Reshaping a minibinder against a DUF6968 domain protein

The surface covered by the binder is a largely helical face of the DUF6968 domain-containing protein from Chthonomonas calidirosea, where leucines and aromatic side chains lie among charged ones. The 69-residue minibinder met it with its second and third helices and the loop between them. All structures and binding effects described here were computed, not measured.

Target sequence: MTEETTPEKIASMDFVLRAKRGREKIPVTLCLGKPYKDEKSGWWECPYWIEPVWPPRQTRVGIGENAIEAIQHALYPLGLLICSSCRLYKVKLTKSDAATLYYQFPEAFESIFPEEAAEIKERQAEIERKSEERERHKAMRRGSLSEPLC

Starting binder: MPNHIEILEILESQYESGKATYEKVNDLMDSIENIEEDFDDLPDEVRDKIIEVVSQLLYMIYLKEKAKQ

The predicted pose of the binder on its target:
Amino acid sequence: MTEETTPEKIASMDFVLRAKRGREKIPVTLCLGKPYKDEKSGWWECPYWIEPVWPPRQTRVGIGENAIEAIQHALYPLGLLICSSCRLYKVKLTKSDAATLYYQFPEAFESIFPEEAAEIKERQAEIERKSEERERHKAMRRGSLSEPLC
Amino acid sequence: MPNHIEILEILESQYESGKATYEKVNDLMDSIENIEEDFDDLPDEVRDKIIEVVSQLLYMIYLKEKAKQ
């Protein structure tokens, strides 16, 4: 049995890969590891992996000039791994699952699911327009009745 | 129509060239989706390698775009 040192986990997110055929559900955990400074390169590295399907590897790191940047740079490829897995395995991606992936990994989700991303953006834009209209309408009422206080 | 192994070879060539585009990678993913043999039925090593190379290509494209800014 080959034993690899697992990076110290600092953050995680549960997700479920839902098989399109049959009823199989494969629970996975998306993980970020503790950033460390690589002595040879002088760059910071932040491991990312997905339990159990994508174990940690030296190639699965975000790289940055400091720990925060390394974490930021790990999020996109982590999102790519889960999103490309969903697309290529033809996972049953419910609206809730899609929204979750888009909110957590918007750039990666858009790279893999551009049409779904466009639909989510359109819905968000419509909600924002309606909210702005409602706020403008409220402001006009306040302005007519209590205008101006300052 | 290329099979999964042939698409993997194309993906690896795109990675080696360093000139891949998002459009090309997306076209290759579409090709994978249109193959009659299910992706799920491939040997583990082939499936994992395809997903890994796709992810690596998209990450390289992303890094190049960031470097232009």
């Amino acid at each position: 049995m080959t034993e690899e040192t697992t990076p110290e986990k600092i953050a995680s997110m549960d997700f479920v890969l839902r098989a399109k055929r049959g009823r199989e559900k494969i629970p996975v955990t998306l993980c970020l590891g503790k950033p460390y400074k690589d002595e040879k390169s002088g760059w910071w590295e932040c491991p990312y992996w997905i339990e159990p399907v994508w174990p940690p590897r030296q190639t699965r790191v975000g790289i940055g000039e400091n720990a925060i940047e390394a974490i930021q740079h790990a999020l996109y490829p982590l999102g790519l791994l889960i999103c490309s897995s969903c697309r290529l395995y033809k996972v049953k991606l419910t609206k809730s699952d899609a929204a979750t992936l888009y909110y957590q990994f918007p750039e990666a989700f858009e790279s893999i699911f551009p049409e779904e991303a466009a639909e989510i953006k359109e819905r968000q834009a419509e909600i924002e327009r309606k909210s702005e209209e409602r706020e403008r309408h409220k402001a006009m009422r306040r302005g007519s009745l209590s205008e101006p206080l300052c | 129509m290329p099979n999964h192994i042939e698409i993997l070879e194309i993906l690896e060539s795109q990675y080696e060239s360093g000139k891949a585009t998002y459009e090309k990678v997306n076209d290759l993913m579409d090709s994978i989706e249109n193959i009659e043999e299910d992706f799920d039925d491939l040997p583990d090593e082939v499936r994992d390698k395809i997903i890994e190379v796709v992810s690596q290509l998209l990450y390289m494209i992303y890094l190049k775009e960031k470097a232009k800014q």

Each round swapped binder residues in the parent sequence, the best design up to that point, and was judged against it.

Round 1 tried Ile35→Ala at a loop position with no steady target contact. The modelled interface was essentially unchanged, and the parent stayed. Alanine made no contact either, so this side chain probably mattered little.

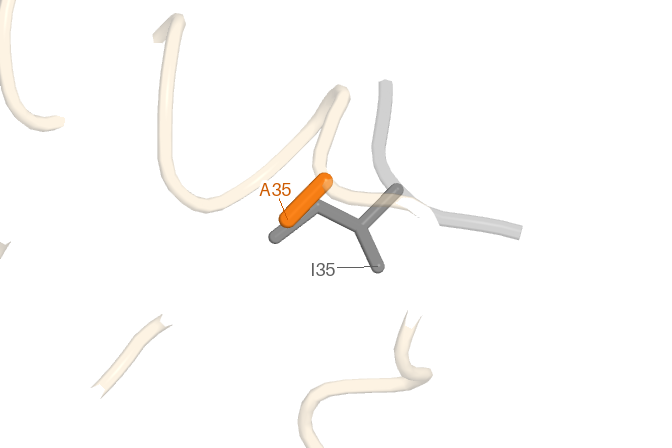
Ile35→Ala, with no target residue near enough to draw; close-ups show the old side chain in gray, the new in orange and target residues in blue. Only one of the repeated predictions is pictured each time, with dashes for its possible hydrogen bonds; the text follows the consensus of the predictions, so the two can differ.

Round 2 brought Asp48→Phe + Lys49→Arg to the third helix, where Asp48 lay against target Trp54 and Lys49 had no lasting partner. The modelled interface improved, and both swaps were kept. Phe48 packed against target Val53 and Trp54, while Arg49 found no partner. A ring plausibly suits that nonpolar patch better than a carboxylate, though the swaps were not separated.

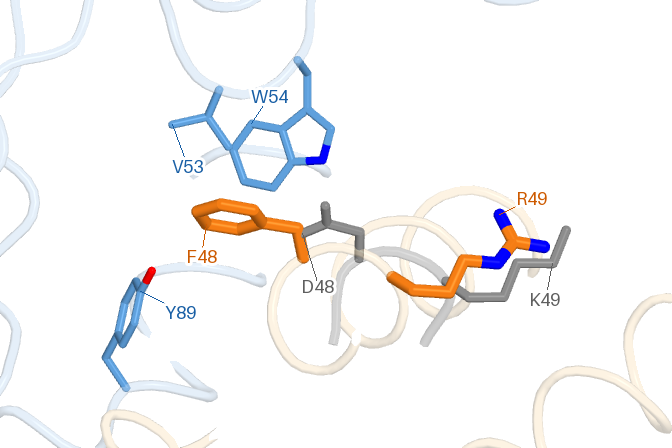
Asp48→Phe + Lys49→Arg with target Val53, Trp54 and Tyr89.

Round 3 combined Glu33→Asp + Asp40→Met + Gln56→Asp + Tyr62→Arg. On the target, Glu33 engaged Arg87 and Lys90, Asp40 touched Ala19, Lys20 and Tyr89, Gln56 had no steady contact, and Tyr62 lay on Tyr76 and hydrogen-bonded to Glu107. Together they improved the modelled interface and entered the parent. Asp33 retained a salt bridge to Arg87, Met40 covered Ala19 and Tyr89, Asp56 grazed target Arg60, and Arg62 formed a salt bridge with Glu107. Better charge matching may have helped, but this round credited no single swap.

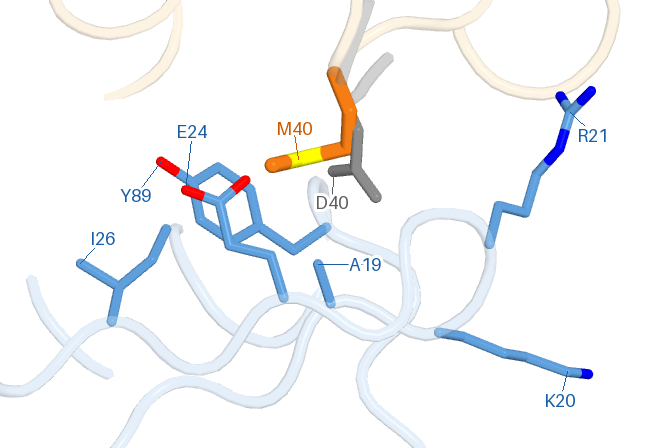
Asp40→Met with target Ala19, Lys20, Arg21, Glu24, Ile26 and Tyr89.

In round 4, Met29→Leu + Leu58→Phe replaced residues resting on target Arg87 and Leu88, and on target Leu80 and Ile112, respectively. Again the modelled interface improved, and the pair was carried forward. Leu29 kept the same partners, while Phe58 also reached target Ser111, perhaps filling the space more completely.

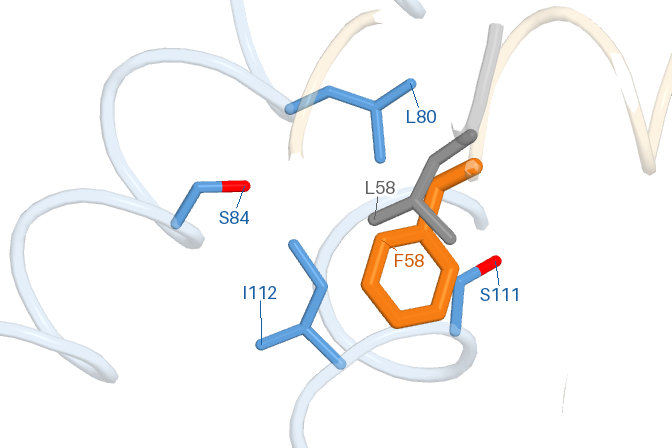
Leu58→Phe with target Leu80, Ser84, Ser111 and Ile112.

Round 5 tested Ile50→Asp, in the third helix where isoleucine leaned on target Leu88. The modelled interface deteriorated sharply, and the swap was dropped. The binder could no longer be placed reliably. Burying a charge beside leucine is costly, and it may also have disturbed the binder's own packing.

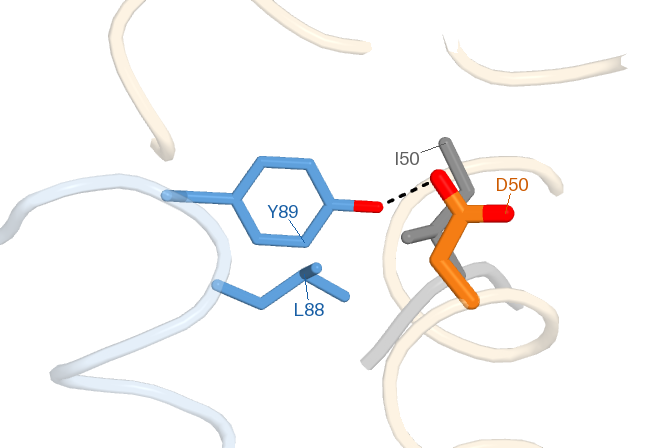
Ile50→Asp with target Leu88 and Tyr89.

Round 6 made the reversion Asp33→Glu. The aspartate, in the second helix, paired with target Arg87 and contacted target Lys90, partly through a backbone hydrogen bond. The modelled interface deteriorated, so Asp33 stayed. Glutamate still touched Lys90 but lost both polar links. Since it had made them in earlier designs, the shorter side chain seemed to fit this particular parent better.

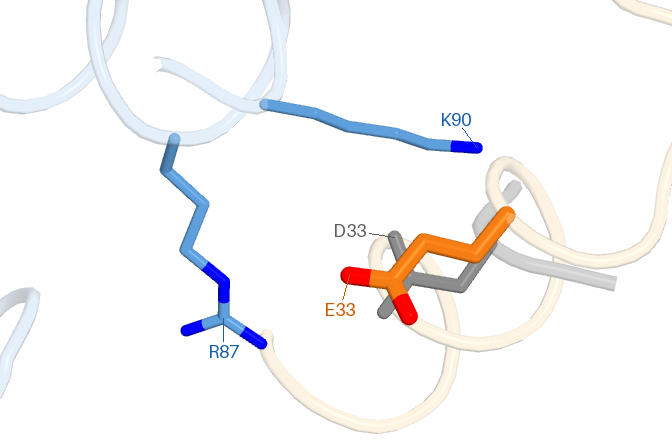
Asp33→Glu with target Arg87 and Lys90.

Leu29→Arg, in round 7, replaced the leucine lying across target Arg87 and Leu88. A large deterioration of the modelled interface ruled it out. Arg29 gained a hydrogen bond to the backbone of target Ile112 but brought its positive charge close to Arg87, and binder Asp33 lost hold of target Lys90. Repulsion probably outweighed the new bond.

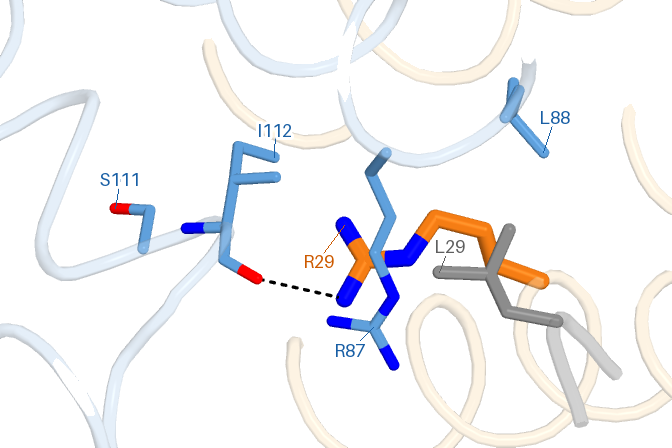
Leu29→Arg with target Arg87, Leu88, Ser111 and Ile112.

Round 8 altered the third helix with Arg47→Lys + Phe48→His + Ile51→Val + Val54→Met. On the target, Arg47 hydrogen-bonded to Tyr89, Phe48 touched Val53, Ile51 nestled among Trp54, Ser84, Ser85, Leu88 and Tyr89, and Val54 met Leu88. The modelled interface deteriorated, and none was kept. His48 and Val51 preserved their partners, but Lys47 lost the hydrogen bond and Met54 only brushed the surface. Looser packing was plausible, without an identifiable culprit.

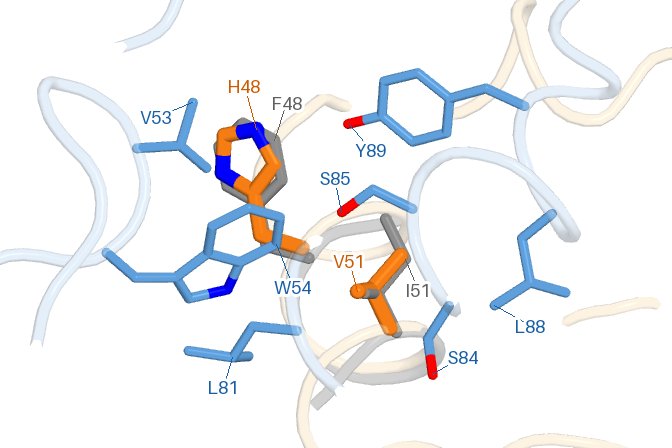
Ile51→Val + Phe48→His with target Val53, Trp54, Leu81, Ser84, Ser85, Leu88 and Tyr89.

Round 9 introduced Asn26→Phe in the second helix, where asparagine by then had no steady target contact. This improved the modelled interface and gave a new parent. The ring settled on target Ile112 and Pro114, probably helping by covering nonpolar surface that asparagine had left unused.

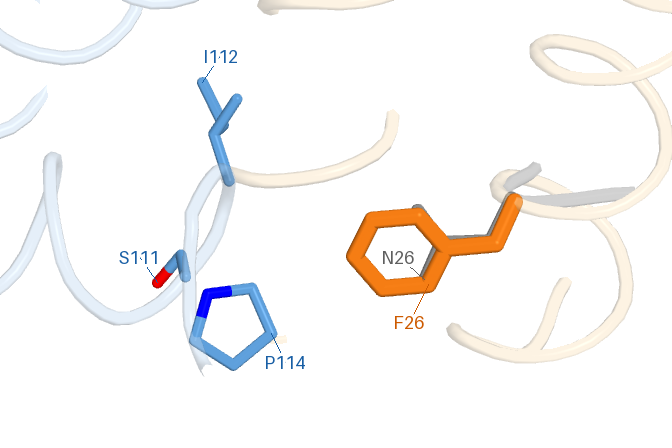
Asn26→Phe with target Ser111, Ile112 and Pro114.

For round 10, Ile32→Phe + Asp38→Trp replaced an isoleucine touching target Leu88 and a loop aspartate salt-bridged to target Arg21. The modelled interface deteriorated greatly, and both were discarded. Neither ring made steady contact, and binder Asp33 lost its bridge to target Arg87. The added bulk apparently cost existing interactions without replacing them.

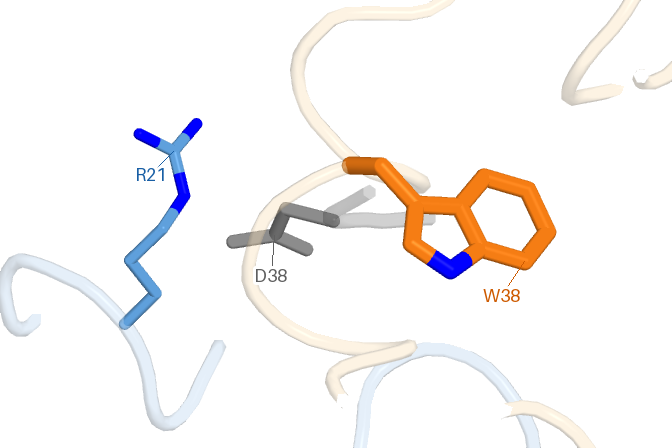
Asp38→Trp with target Arg21.

Round 11 paired Asp30→Glu + Phe39→Tyr. Asp30 formed a salt bridge with target Arg87, and loop residue Phe39 rested on target Leu88 and Tyr89. Little changed in the modelled interface, and the parent stood. Tyr39 packed as phenylalanine had, while Glu30 scarcely reached Arg87, suggesting that this bridge was dispensable.

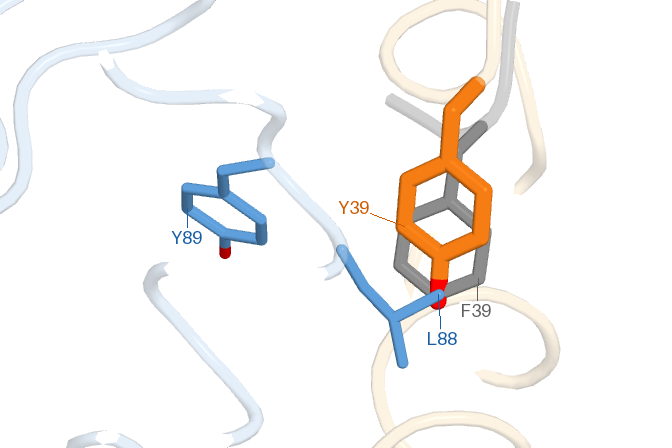
Phe39→Tyr with target Leu88 and Tyr89.

Round 12 revisited the isoleucine against target Leu88 with Ile50→Met. The modelled interface held level, so isoleucine remained. Methionine made only glancing contact with Leu88. Set beside the aspartate result, this implied that nonpolar character mattered more here than exact shape.

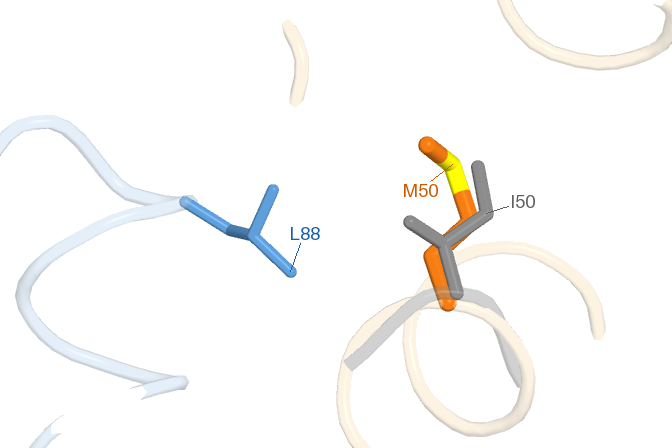
Ile50→Met with target Leu88.

In round 13, Phe39→Tyr + Asp56→Tyr changed the ring on target Leu88 and Tyr89 and an aspartate now salt-bridged to target Arg60. The modelled interface deteriorated, and the pair was rejected. Tyr39 kept only Leu88, and Tyr56 skimmed target Thr59 and Arg60. Because Tyr39 had been tolerated before, the lost charge pair was the likelier cause.

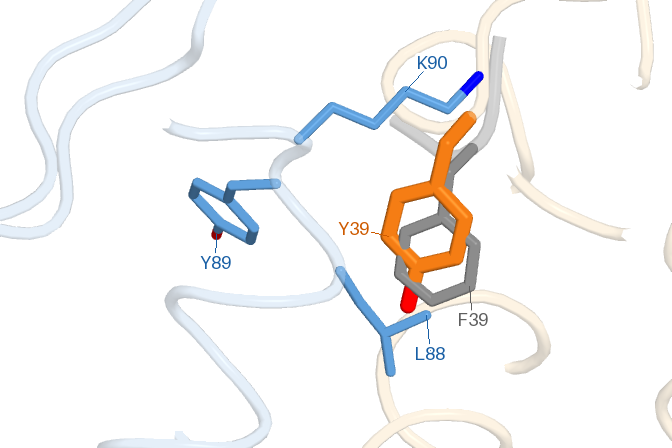
Phe39→Tyr with target Leu88, Tyr89 and Lys90.

Round 14 tried Met40→Trp + Val54→Tyr, where methionine covered target Ala19 and Tyr89 and valine touched target Leu88. The modelled interface deteriorated severely, leaving the parent in place. Trp40 added target Ile26 and a hydrogen bond to the Tyr89 backbone, and Tyr54 added target Ser84. However, binder Phe26, Leu29 and Asp30 each lost a contact, as if the larger rings had pushed the second helix away.

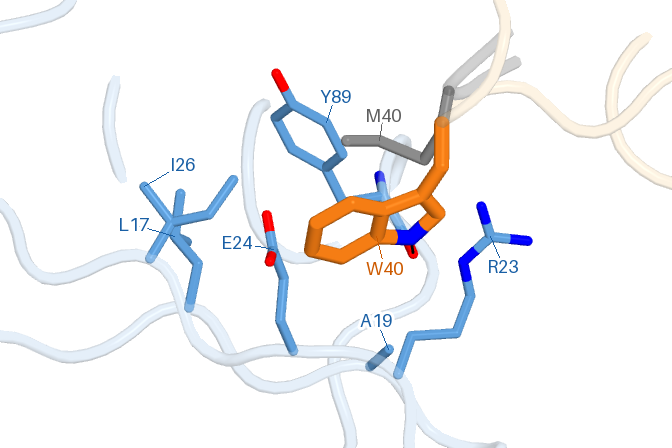
Met40→Trp with target Leu17, Ala19, Arg23, Glu24, Ile26 and Tyr89.

Ile32→Gln + Phe48→Leu, in round 15, replaced residues touching target Leu88 and Val53, respectively. The modelled interface was about the same, and neither was adopted. Gln32 still lay on Leu88, and Leu48 met target Val53 and Trp54, so position 48 apparently did not require a ring.

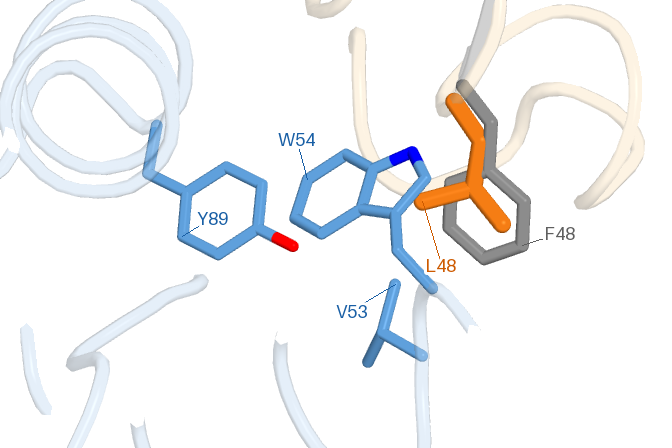
Phe48→Leu with target Val53, Trp54 and Tyr89.

Round 16 tested Glu52→Asp + Tyr59→Phe in the third helix. Glu52 paired with target Arg60, and Tyr59 lay over target Tyr76, Pro77 and Leu80. With no real change in the modelled interface, the parent was retained. Asp52 bridged target Arg57 and Arg60 and hydrogen-bonded to target Trp54, while Phe59 kept the tyrosine's partners. Preserving the charge and the ring seemed sufficient.

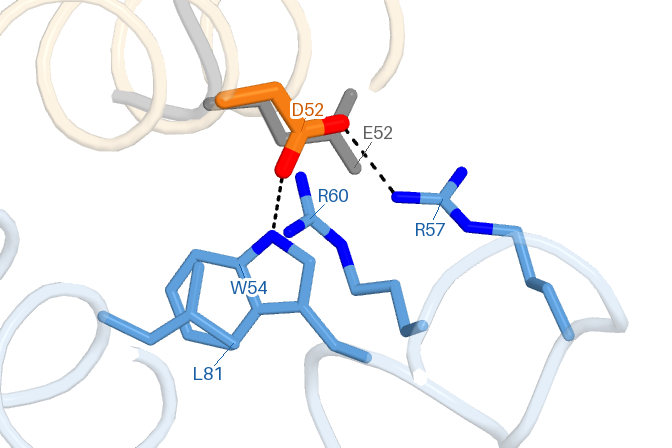
Glu52→Asp with target Trp54, Arg57, Arg60 and Leu81.

Round 17 combined Leu29→Met + Phe48→Leu, at positions resting on target Arg87 and Leu88 and on target Val53. The modelled interface neither improved nor deteriorated appreciably, and the parent stayed. Met29 kept the same partners, and Leu48 again added target Trp54. Both sites appeared to accept more than one hydrophobic shape.

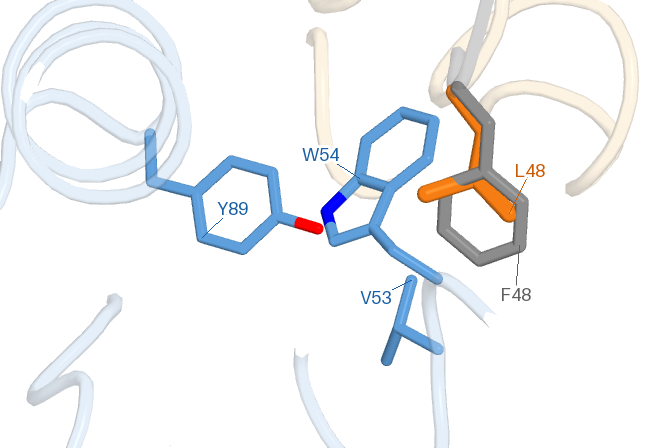
Phe48→Leu with target Val53, Trp54 and Tyr89.

In round 18, Ile32→Leu + Phe58→Leu changed the isoleucine on target Leu88 and the ring spanning target Leu80, Ser111 and Ile112. The modelled interface deteriorated, so both were set aside. Leu32 hardly reached Leu88, Leu58 lost Ser111, and binder Phe26 slipped off target Pro114. This fitted round 4 in suggesting a preference for Phe58, though neither round isolated it.

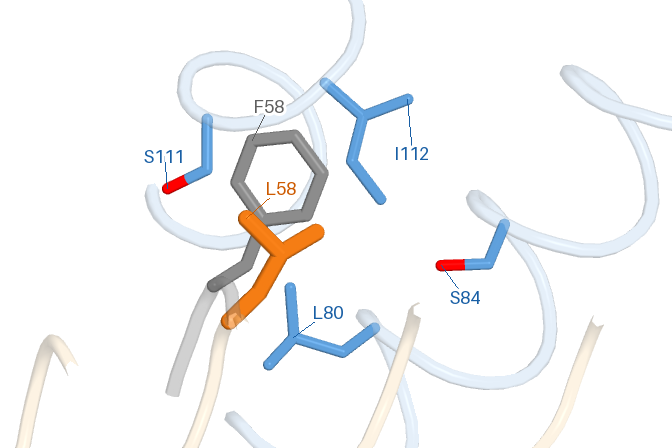
Phe58→Leu with target Leu80, Ser84, Ser111 and Ile112.

Round 19 made Phe39→Ala + Ile51→Gln, replacing side chains that both packed on target Leu88 and Tyr89, with Ile51 also touching target Trp54, Ser84 and Ser85. The modelled interface deteriorated steeply, and the swaps were dropped. Ala39 fell almost out of reach, while Gln51 hydrogen-bonded to Ser85 and Tyr89. Those bonds presumably could not repay the loss of nonpolar packing.

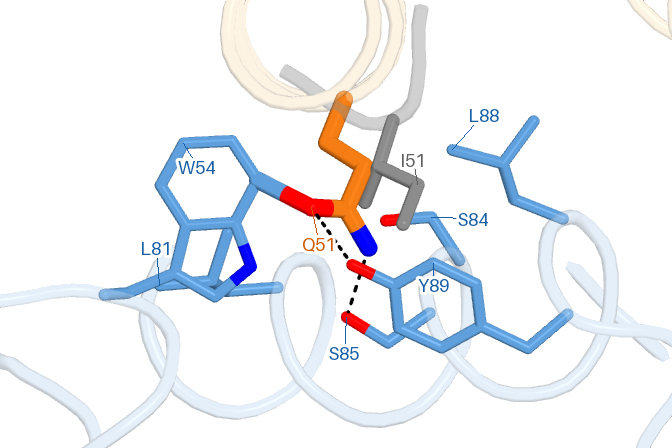
Ile51→Gln with target Trp54, Leu81, Ser84, Ser85, Leu88 and Tyr89.

The best design was therefore the parent from round 9, carrying Asn26→Phe + Met29→Leu + Glu33→Asp + Asp40→Met + Asp48→Phe + Lys49→Arg + Gln56→Asp + Leu58→Phe + Tyr62→Arg. Its modelled interface was confidently predicted and greatly improved over the start.

Final binder: MPNHIEILEILESQYESGKATYEKVFDLLDSIDNIEEDFMDLPDEVRFRIIEVVSDLFYMIRLKEKAKQ

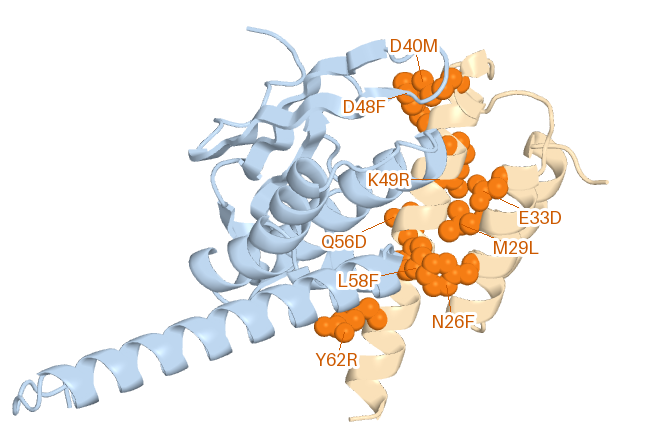
The final complex, with the target in pale blue, the binder in pale orange and side chains that differ from the start as orange spheres.

The predictions favored a snug nonpolar center around target Leu88 and Tyr89, supplied by binder Leu29, Ile32, Phe39, Ile50, Ile51 and Val54. Methionine was tolerated at 29 and 50, and glutamine at 32. They also favored Phe26 over target Ile112 and Pro114 and, less certainly, Phe58 beside target Leu80, phenylalanine or leucine at 48 against target Val53, and a ring at 59 over target Tyr76 and Pro77.

Around that center, the favored design matched the target's charges: binder Asp33 with Arg87, Asp38 and Asp41 with Arg21, acids at 52 and 56 with Arg60, and Arg62 with Glu107. The predictions argued most directly against a positive charge at 29, an acid at 50 and lengthening Asp33. Combined swaps also warned against large rings at 32 and 38 or at 40 and 54, and against trading the nonpolar bulk at 39 and 51 for small or polar side chains.